User: The target is the bacterial CRISPR-associated endoribonuclease Cas2.

Target sequence: MGNYRKYLVVYDVSDDRERHRVSKTLEGYGFRIQKSAFECSLTRSGKERIIERLKALEIETGFVNIYQVHANARVISIGLVPEHDPDGDHAYVV

Starting minibinder: GLTPEEEEERRKALRALRLLAEVYQSVTNPNAKKALKRLADRIMDDLPPPVREDVEREFRSEFPSSS

Predicted structure:
Amino acid sequence: MGNYRKYLVVYDVSDDRERHRVSKTLEGYGFRIQKSAFECSLTRSGKERIIERLKALEIETGFVNIYQVHANARVISIGLVPEHDPDGDHAYVV
Amino acid sequence: GLTPEEEEERRKALRALRLLAEVYQSVTNPNAKKALKRLADRIMDDLPPPVREDVEREFRSEFPSSS
């Protein structure tokens, strides 16, 4: 019994086997909304459990981002996140 | 009009894009925002053309005119 919060989980993992392990892990907690994205409704303990399971996969060919939905969304990133990428900051400049 | 299958694809895409837009507006980390934008672009690119045109019309201001 606990409060459920909604999370968006996005992953970008290039190795097929690592990517399948991420997908299979997430299928236990939520629904796929698109390739490389899941929507999960989780309690605090559920969120911590999914984080631990994703960490245990030891993803080396990408990352998993967990965004809390609604105002003040926090992001939890697991894996190797690209540090320098000059592209994205101007994608929405009008 | 759209076929029943195209209407379902439209419904799913709009649901996903609205969620992405909500999160995108509240996220400040540039790499995290870029990951969301790439996902939104992939969703749009995967839609059948009539569905994509309809969805773009619905959500034109959600991504290109943010700020």
């Amino acid at each position: 019994m606990g409060n459920y919060r909604k999370y968006l989980v996005v992953y970008d993992v290039s190795d097929d086997r690592e990517r399948h392990r991420v997908s299979k892990t997430l299928e236990g907690y939520g629904f796929r909304i698109q390739k490389s994205a899941f929507e999960c409704s989780l309690t605090r303990s559920g969120k911590e459990r999914i984080i631990e399971r994703l960490k245990a996969l030891e993803i080396e060919t990408g990352f998993v981002n967990i965004y809390q939905v609604h105002a003040n969304a926090r992001v939890i990133s697991i894996g190797l996140v690209p540090e320098h990428d000059p592209d994205g900051d101007h994608a929405y400049v009008v | 009009g759209l076929t029943p299958e195209e209407e379902e694809e439209r419904r799913k895409a709009l649901r996903a894009l609205r969620l992405l837009a909500e999160v995108y507006q509240s996220v400040t980390n540039p790499n995290a925002k870029k990951a969301l934008k790439r996902l939104a672009d992939r969703i749009m690119d995967d839609l059948p053309p009539p569905v994509r045109e309809d969805v773009e019309r619905e959500f034109r201001s959600e991504f290109p005119s943010s700020s």

All structures and binding outcomes here are predicted from models of the two proteins together, not measured.

How does the binder mutant E22->Q/R42->E fare?

Reply: E22, in helix 1, hydrogen-bonds to target H70, while R42, in helix 2, grazes target S36. The mutant comes out behind in the prediction, so the starting design remains the template. No reliable binding pose emerges. Removing one charge and reversing another may upset the electrostatics, but neither replacement can be singled out.

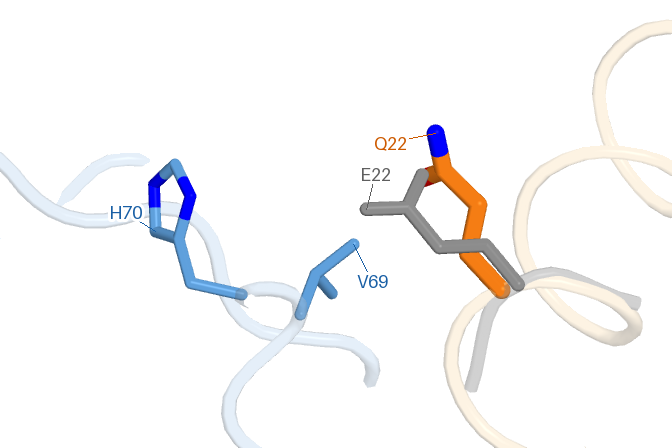
E22->Q beside target V69 and H70, with the old side chain gray, the new one orange and target residues blue. In every panel, a dashed line is a polar contact in that particular model; the text goes by what most predictions agree on, which may be fewer bonds.

User: What about L36->I/K37->L/F63->W?

Reply: In helix 2, L36 rests against target Y67 and K37 brushes target A91. The binder's F63, in a loop, has no lasting contact. This mutant comes out far behind in the prediction and is dropped. Its placement on the target is uncertain, leaving the cause open, though branched isoleucine may fit where leucine sat less comfortably.

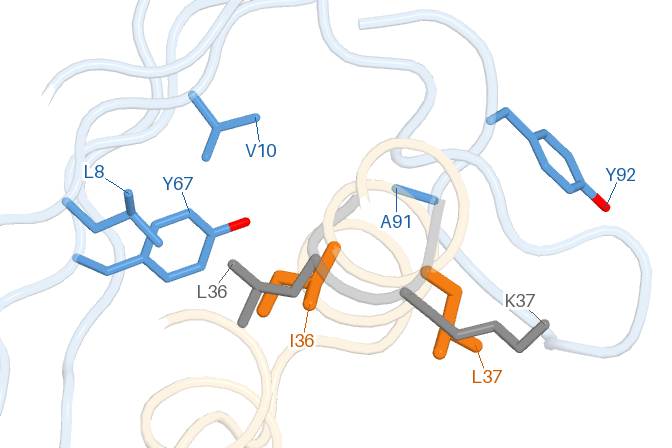
L36->I/K37->L with target L8, V10, Y67 and A91.

User: And L20->F/E22->Q?

Reply: Both are in helix 1, L20 against target L8 and E22 bonded to target H70. The pair comes out ahead in the prediction and becomes the template. F20 reaches target A37 as well as L8, Q22 keeps the hydrogen bond, and binder L39 picks up target S36. The larger ring plausibly covers this hydrophobic patch better. Since Q22 is tolerated here, R42->E becomes the likelier problem in the first mutant.

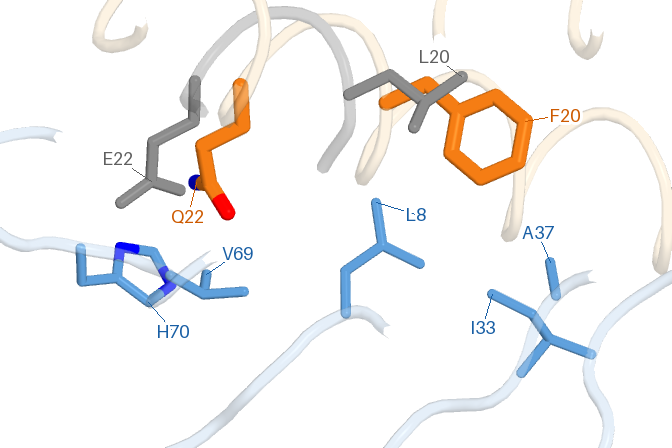
L20->F/E22->Q with target L8, A37 and H70.

User: What does V23->T/L36->P do?

Reply: V23, in helix 1, touches target L8, Y67 and V69, and L36 also leans on Y67. The prediction puts this mutant far behind the template. The binder shifts, T23 loses V69, and binder A16, V27 and A32 shed contacts, although others form. P36 still meets Y67, but proline probably distorts helix 2, while threonine brings a hydroxyl into nonpolar surroundings.

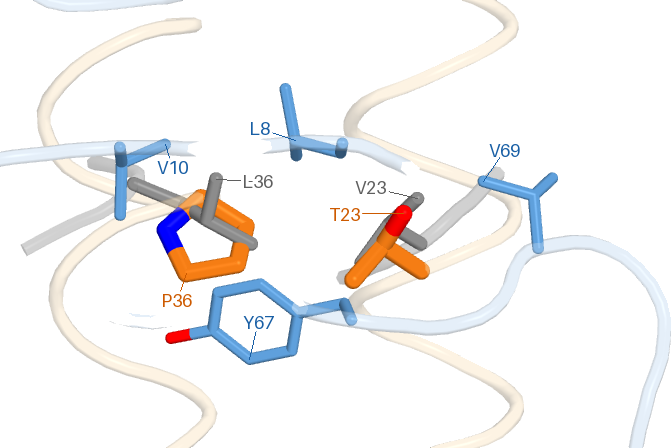
V23->T/L36->P with target L8, Y67 and V69.

User: How about Q22->A/L39->T?

Reply: Q22 bonds to target H70, and L39, in helix 2, contacts target V10 and S36. The mutant comes out about level in the prediction, so the template stays. A22 gives up the bond and T39 keeps only V10, which binder F20 now reaches too. Neither the H70 bond nor a long side chain at 39 seems essential.

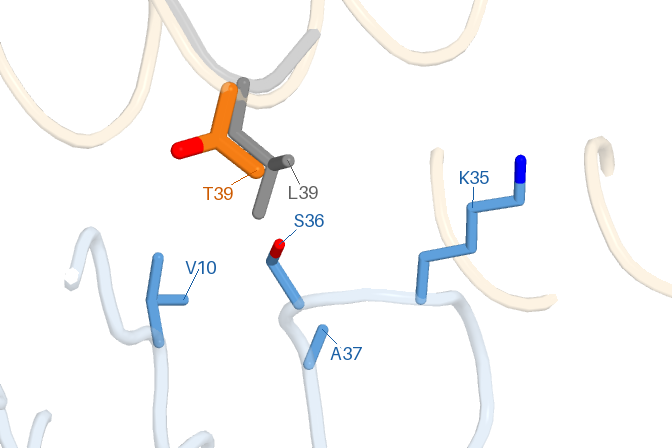
L39->T with target V10, S36 and A37.

User: What happens with A13->I/Q22->Y/R42->Y?

Reply: A13, in helix 1, skims target Q34, Q22 bonds to target H70, and R42 now forms a salt bridge with target D12. In the prediction, this one comes out far behind. The model cannot place it with confidence. Tyrosine cannot supply the charge that pairs with D12, and the added bulk could also interfere.

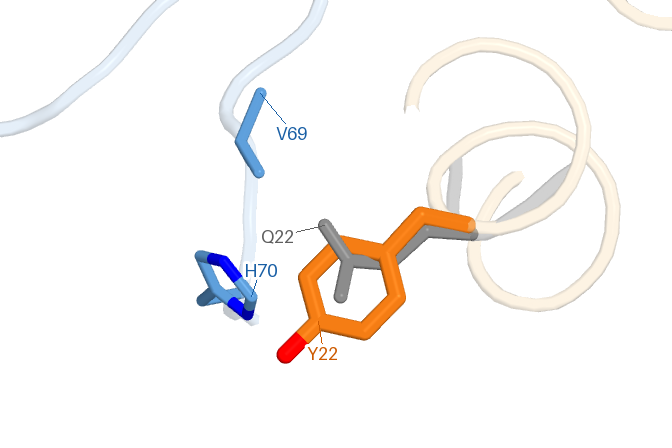
Q22->Y, overlaid on the template's pose, with target V69 and H70.

User: And R15->H/R38->K/L39->V?

Reply: R15, in helix 1, pairs with target E39. In helix 2, R38 pairs with target D12, and L39 touches target V10 and S36. The trio comes out ahead in the prediction, and all three enter the template. H15 hydrogen-bonds to E39 and lies against target I33, K38 keeps the salt bridge, and V39 holds V10, joined by binder F20. Shorter side chains may let the helices settle closer while still satisfying both acids, though the credit cannot be divided.

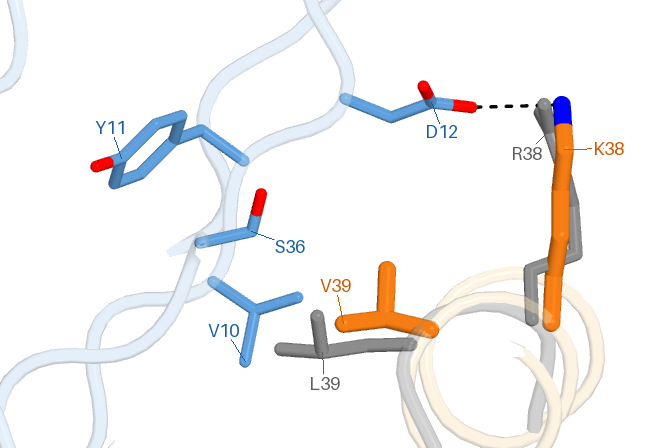
R38->K/L39->V with target V10, D12 and S36, the old binder overlaid on the new pose.

User: What of N29->S/A32->H?

Reply: N29, in a loop, has no stable partner, while A32, in helix 2, makes a backbone hydrogen bond to target Y67. The mutant comes out behind in the prediction. Yet S29 engages target P86 and D87, and H32 hydrogen-bonds to target Y67 and D85, while binder A16 loses target Q34. The contacts do not readily explain the result, though partly burying polar groups may cost more than it returns.

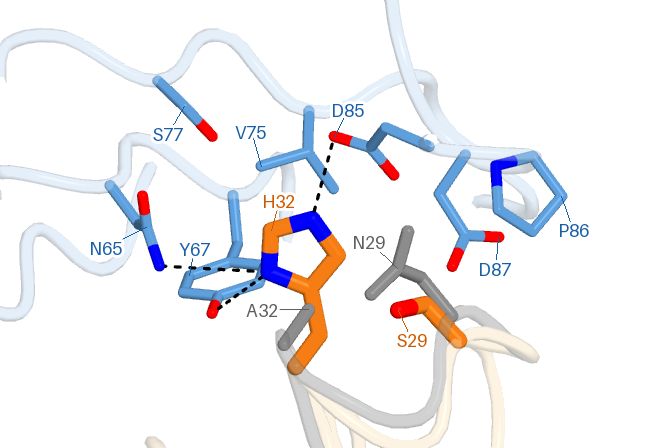
N29->S/A32->H with target Y67, D85, P86 and D87, the old binder overlaid on the new pose.

User: How does V23->A/E53->R compare?

Reply: V23 sits against target L8, Y67 and V69, whereas E53, in helix 3, has no consistent target contact. The prediction has this mutant ahead, making it the new template. The binder repositions, A23 touches only Y67, and R53 finds no partner. A smaller residue may let helix 1 seat better, but an indirect effect of the charge reversal is also possible.

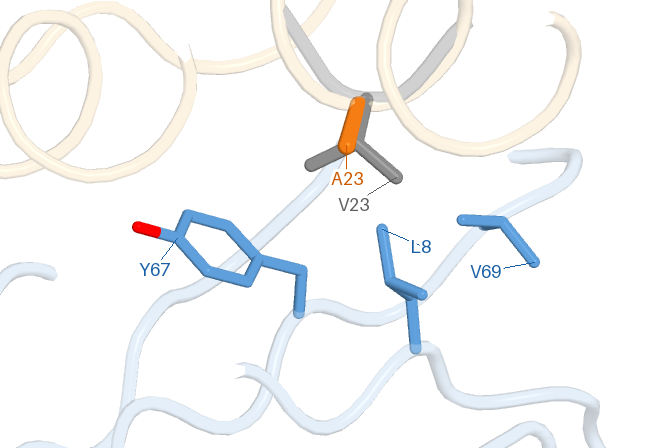
V23->A with target L8, Y67 and V69, the old binder overlaid on the new pose.

User: What about Q22->L/A23->L?

Reply: Q22 now rests on target V69, and A23 on target Y67. These replacements come out behind in the prediction. L23 reaches target L8, Y67 and V69, but the pose moves, L22 only grazes V69, and binder L19 loses target E39. Bulk at 23 may wedge helix 1 out of position.

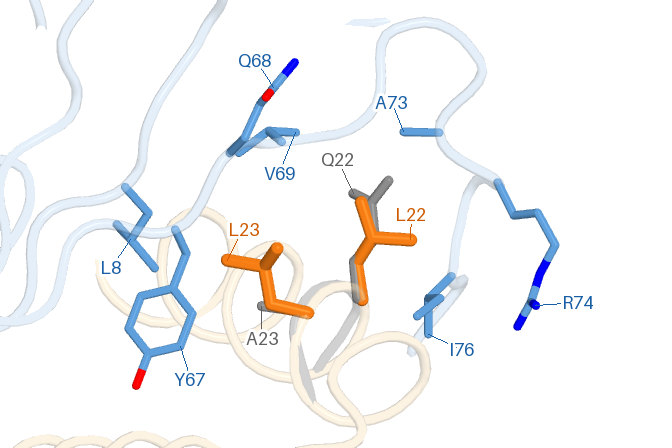
Q22->L/A23->L with target L8, Y67 and V69, the old binder overlaid on the new pose.

User: And S26->G/A35->F/R42->E?

Reply: S26, in helix 1, has no regular contact. In helix 2, A35 touches target F63 and R42 pairs with target D12. The combination comes out behind in the prediction. In a shifted pose, G26 bonds backbone to backbone with target A73, and F35 spreads over target V10, D12 and F63. E42 loses the salt bridge and would probably be repelled by D12.

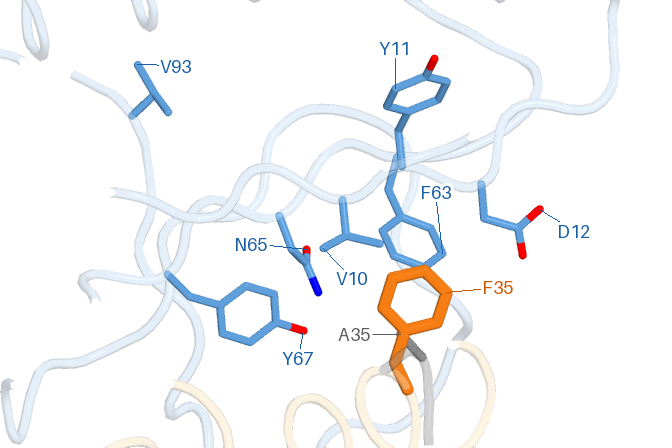
A35->F with target V10, D12 and F63.

User: What if it is just S26->G/A35->F?

Reply: Again S26 starts without a partner and A35 against target F63. This mutant also comes out behind in the prediction. G26 bonds to target A73 and F35 covers target V10, Y11, D12 and F63, but the binder moves and R42 loses D12 despite remaining arginine. The ring may be crowding that salt bridge.

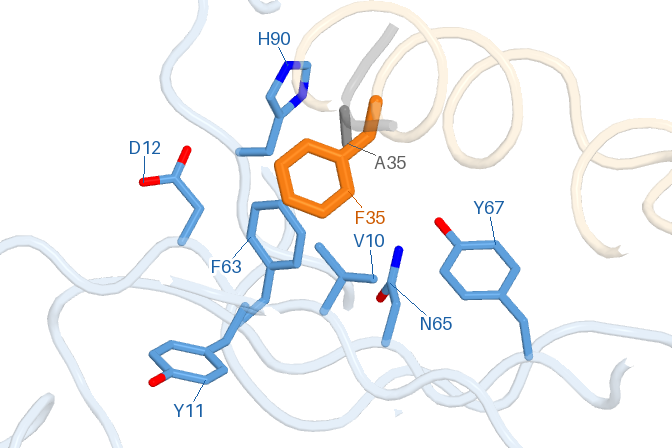
A35->F with target V10, Y11, D12 and F63.

User: How does K12->G/T28->N/D46->V do?

Reply: K12, in helix 1, lightly touches target I33 and Q34. T28, in a loop, has no steady partner, and D46, in helix 2, brushes target K35. The prediction leaves this mutant far behind. The pose changes, V46 leaves K35, and binder V27 loses target Y67. Such small contact changes explain little, but glycine and valine may weaken the helices.

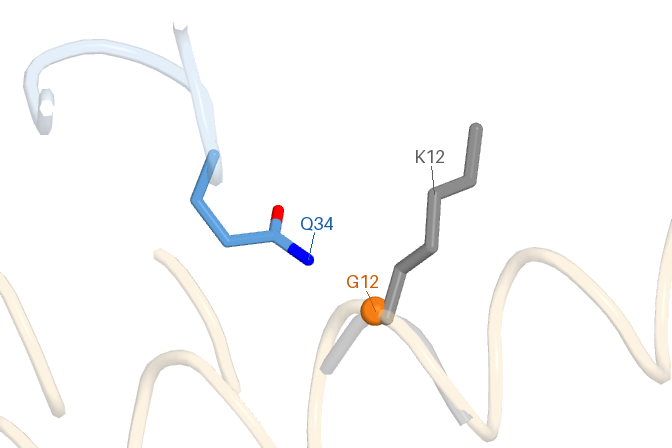
K12->G near target Q34.

User: And T28->S/A35->F?

Reply: T28 makes no lasting contact, and A35 meets target F63. The pair comes out behind the template in the prediction. S28 gains nothing, while F35 again covers target V10, Y11, D12 and F63, the binder shifts, and R42 loses its salt bridge. Three mutants sharing F35 now trail, suggesting that the ring is too large, although it never appears alone.

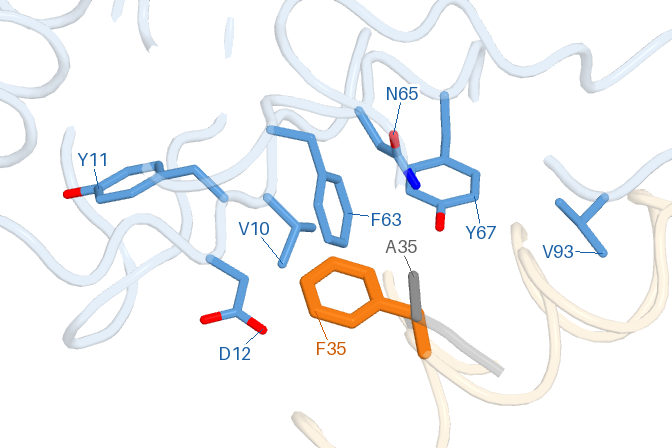
A35->F among target V10, Y11, D12 and F63.

User: What about A32->P/I43->L?

Reply: Both lie in helix 2, where A32 touches target Y67 and bonds to it through the backbone, and I43 contacts target Q34. This mutant comes out far behind in the prediction. Those contacts survive, but the binder shifts and its F20 loses target V10. Either proline's rigidity or leucine's different shape might displace the helix.

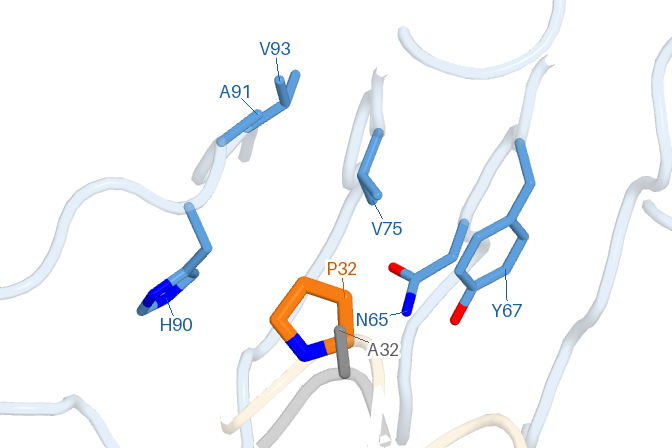
A32->P with target N65, Y67 and V75.

User: And H15->V/L36->K?

Reply: H15 hydrogen-bonds to target E39, and L36 lies against target Y67. In the prediction, the mutant comes out far behind. No dependable pose is found. Valine's side chain cannot bond to E39, and lysine puts a charge in a hydrophobic spot, so either could be responsible.

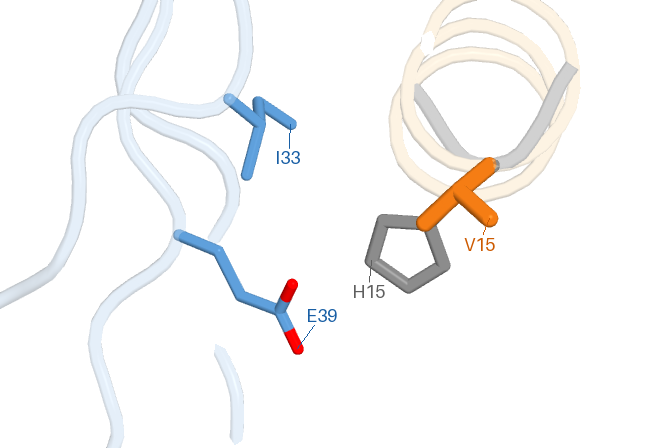
H15->V, overlaid on the template's pose, with target I33 and E39.

User: Which design is best overall, and what does this target want?

Reply: The template carrying R15->H/L20->F/E22->Q/V23->A/R38->K/L39->V/E53->R comes out far ahead of the start in the prediction, with a confidently modeled interface.

Final sequence: GLTPEEEEERRKALHALRLFAQAYQSVTNPNAKKALKKVADRIMDDLPPPVRRDVEREFRSEFPSSS

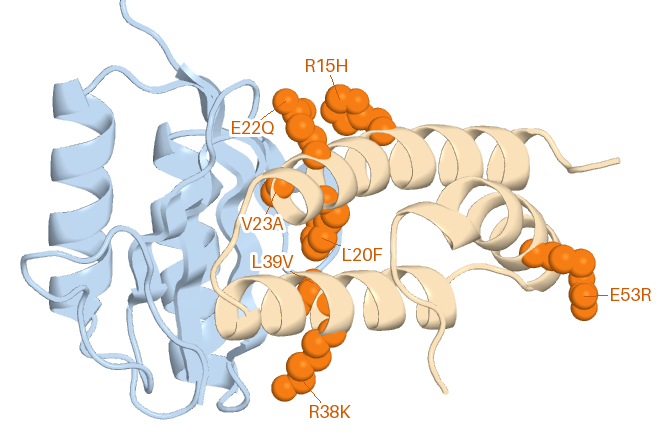
The final complex, with the target pale blue, the binder pale orange and side chains that differ from the start as orange spheres.

The predictions favor two helices laying nonpolar side chains across the target's strands. Binder F20 covers target L8, V10 and A37, with V39 also on V10. Binder A23, V27, A32 and L36 surround target Y67, and A16 and I43 meet target Q34. The target's acids suit polar partners: a hydrogen-bonding residue such as histidine at binder position 15 for E39, and positive charges at 38 and 42 for D12.

The favored design keeps binder positions 23, 32 and 35 small and retains leucine at 36, while 22 and 39 allow some variation. Because the replacements come in groups, individual lessons are inferences, but the predictions argue against prolines in helix 2, an acid at 42, and bulky side chains that add contacts while displacing the binder.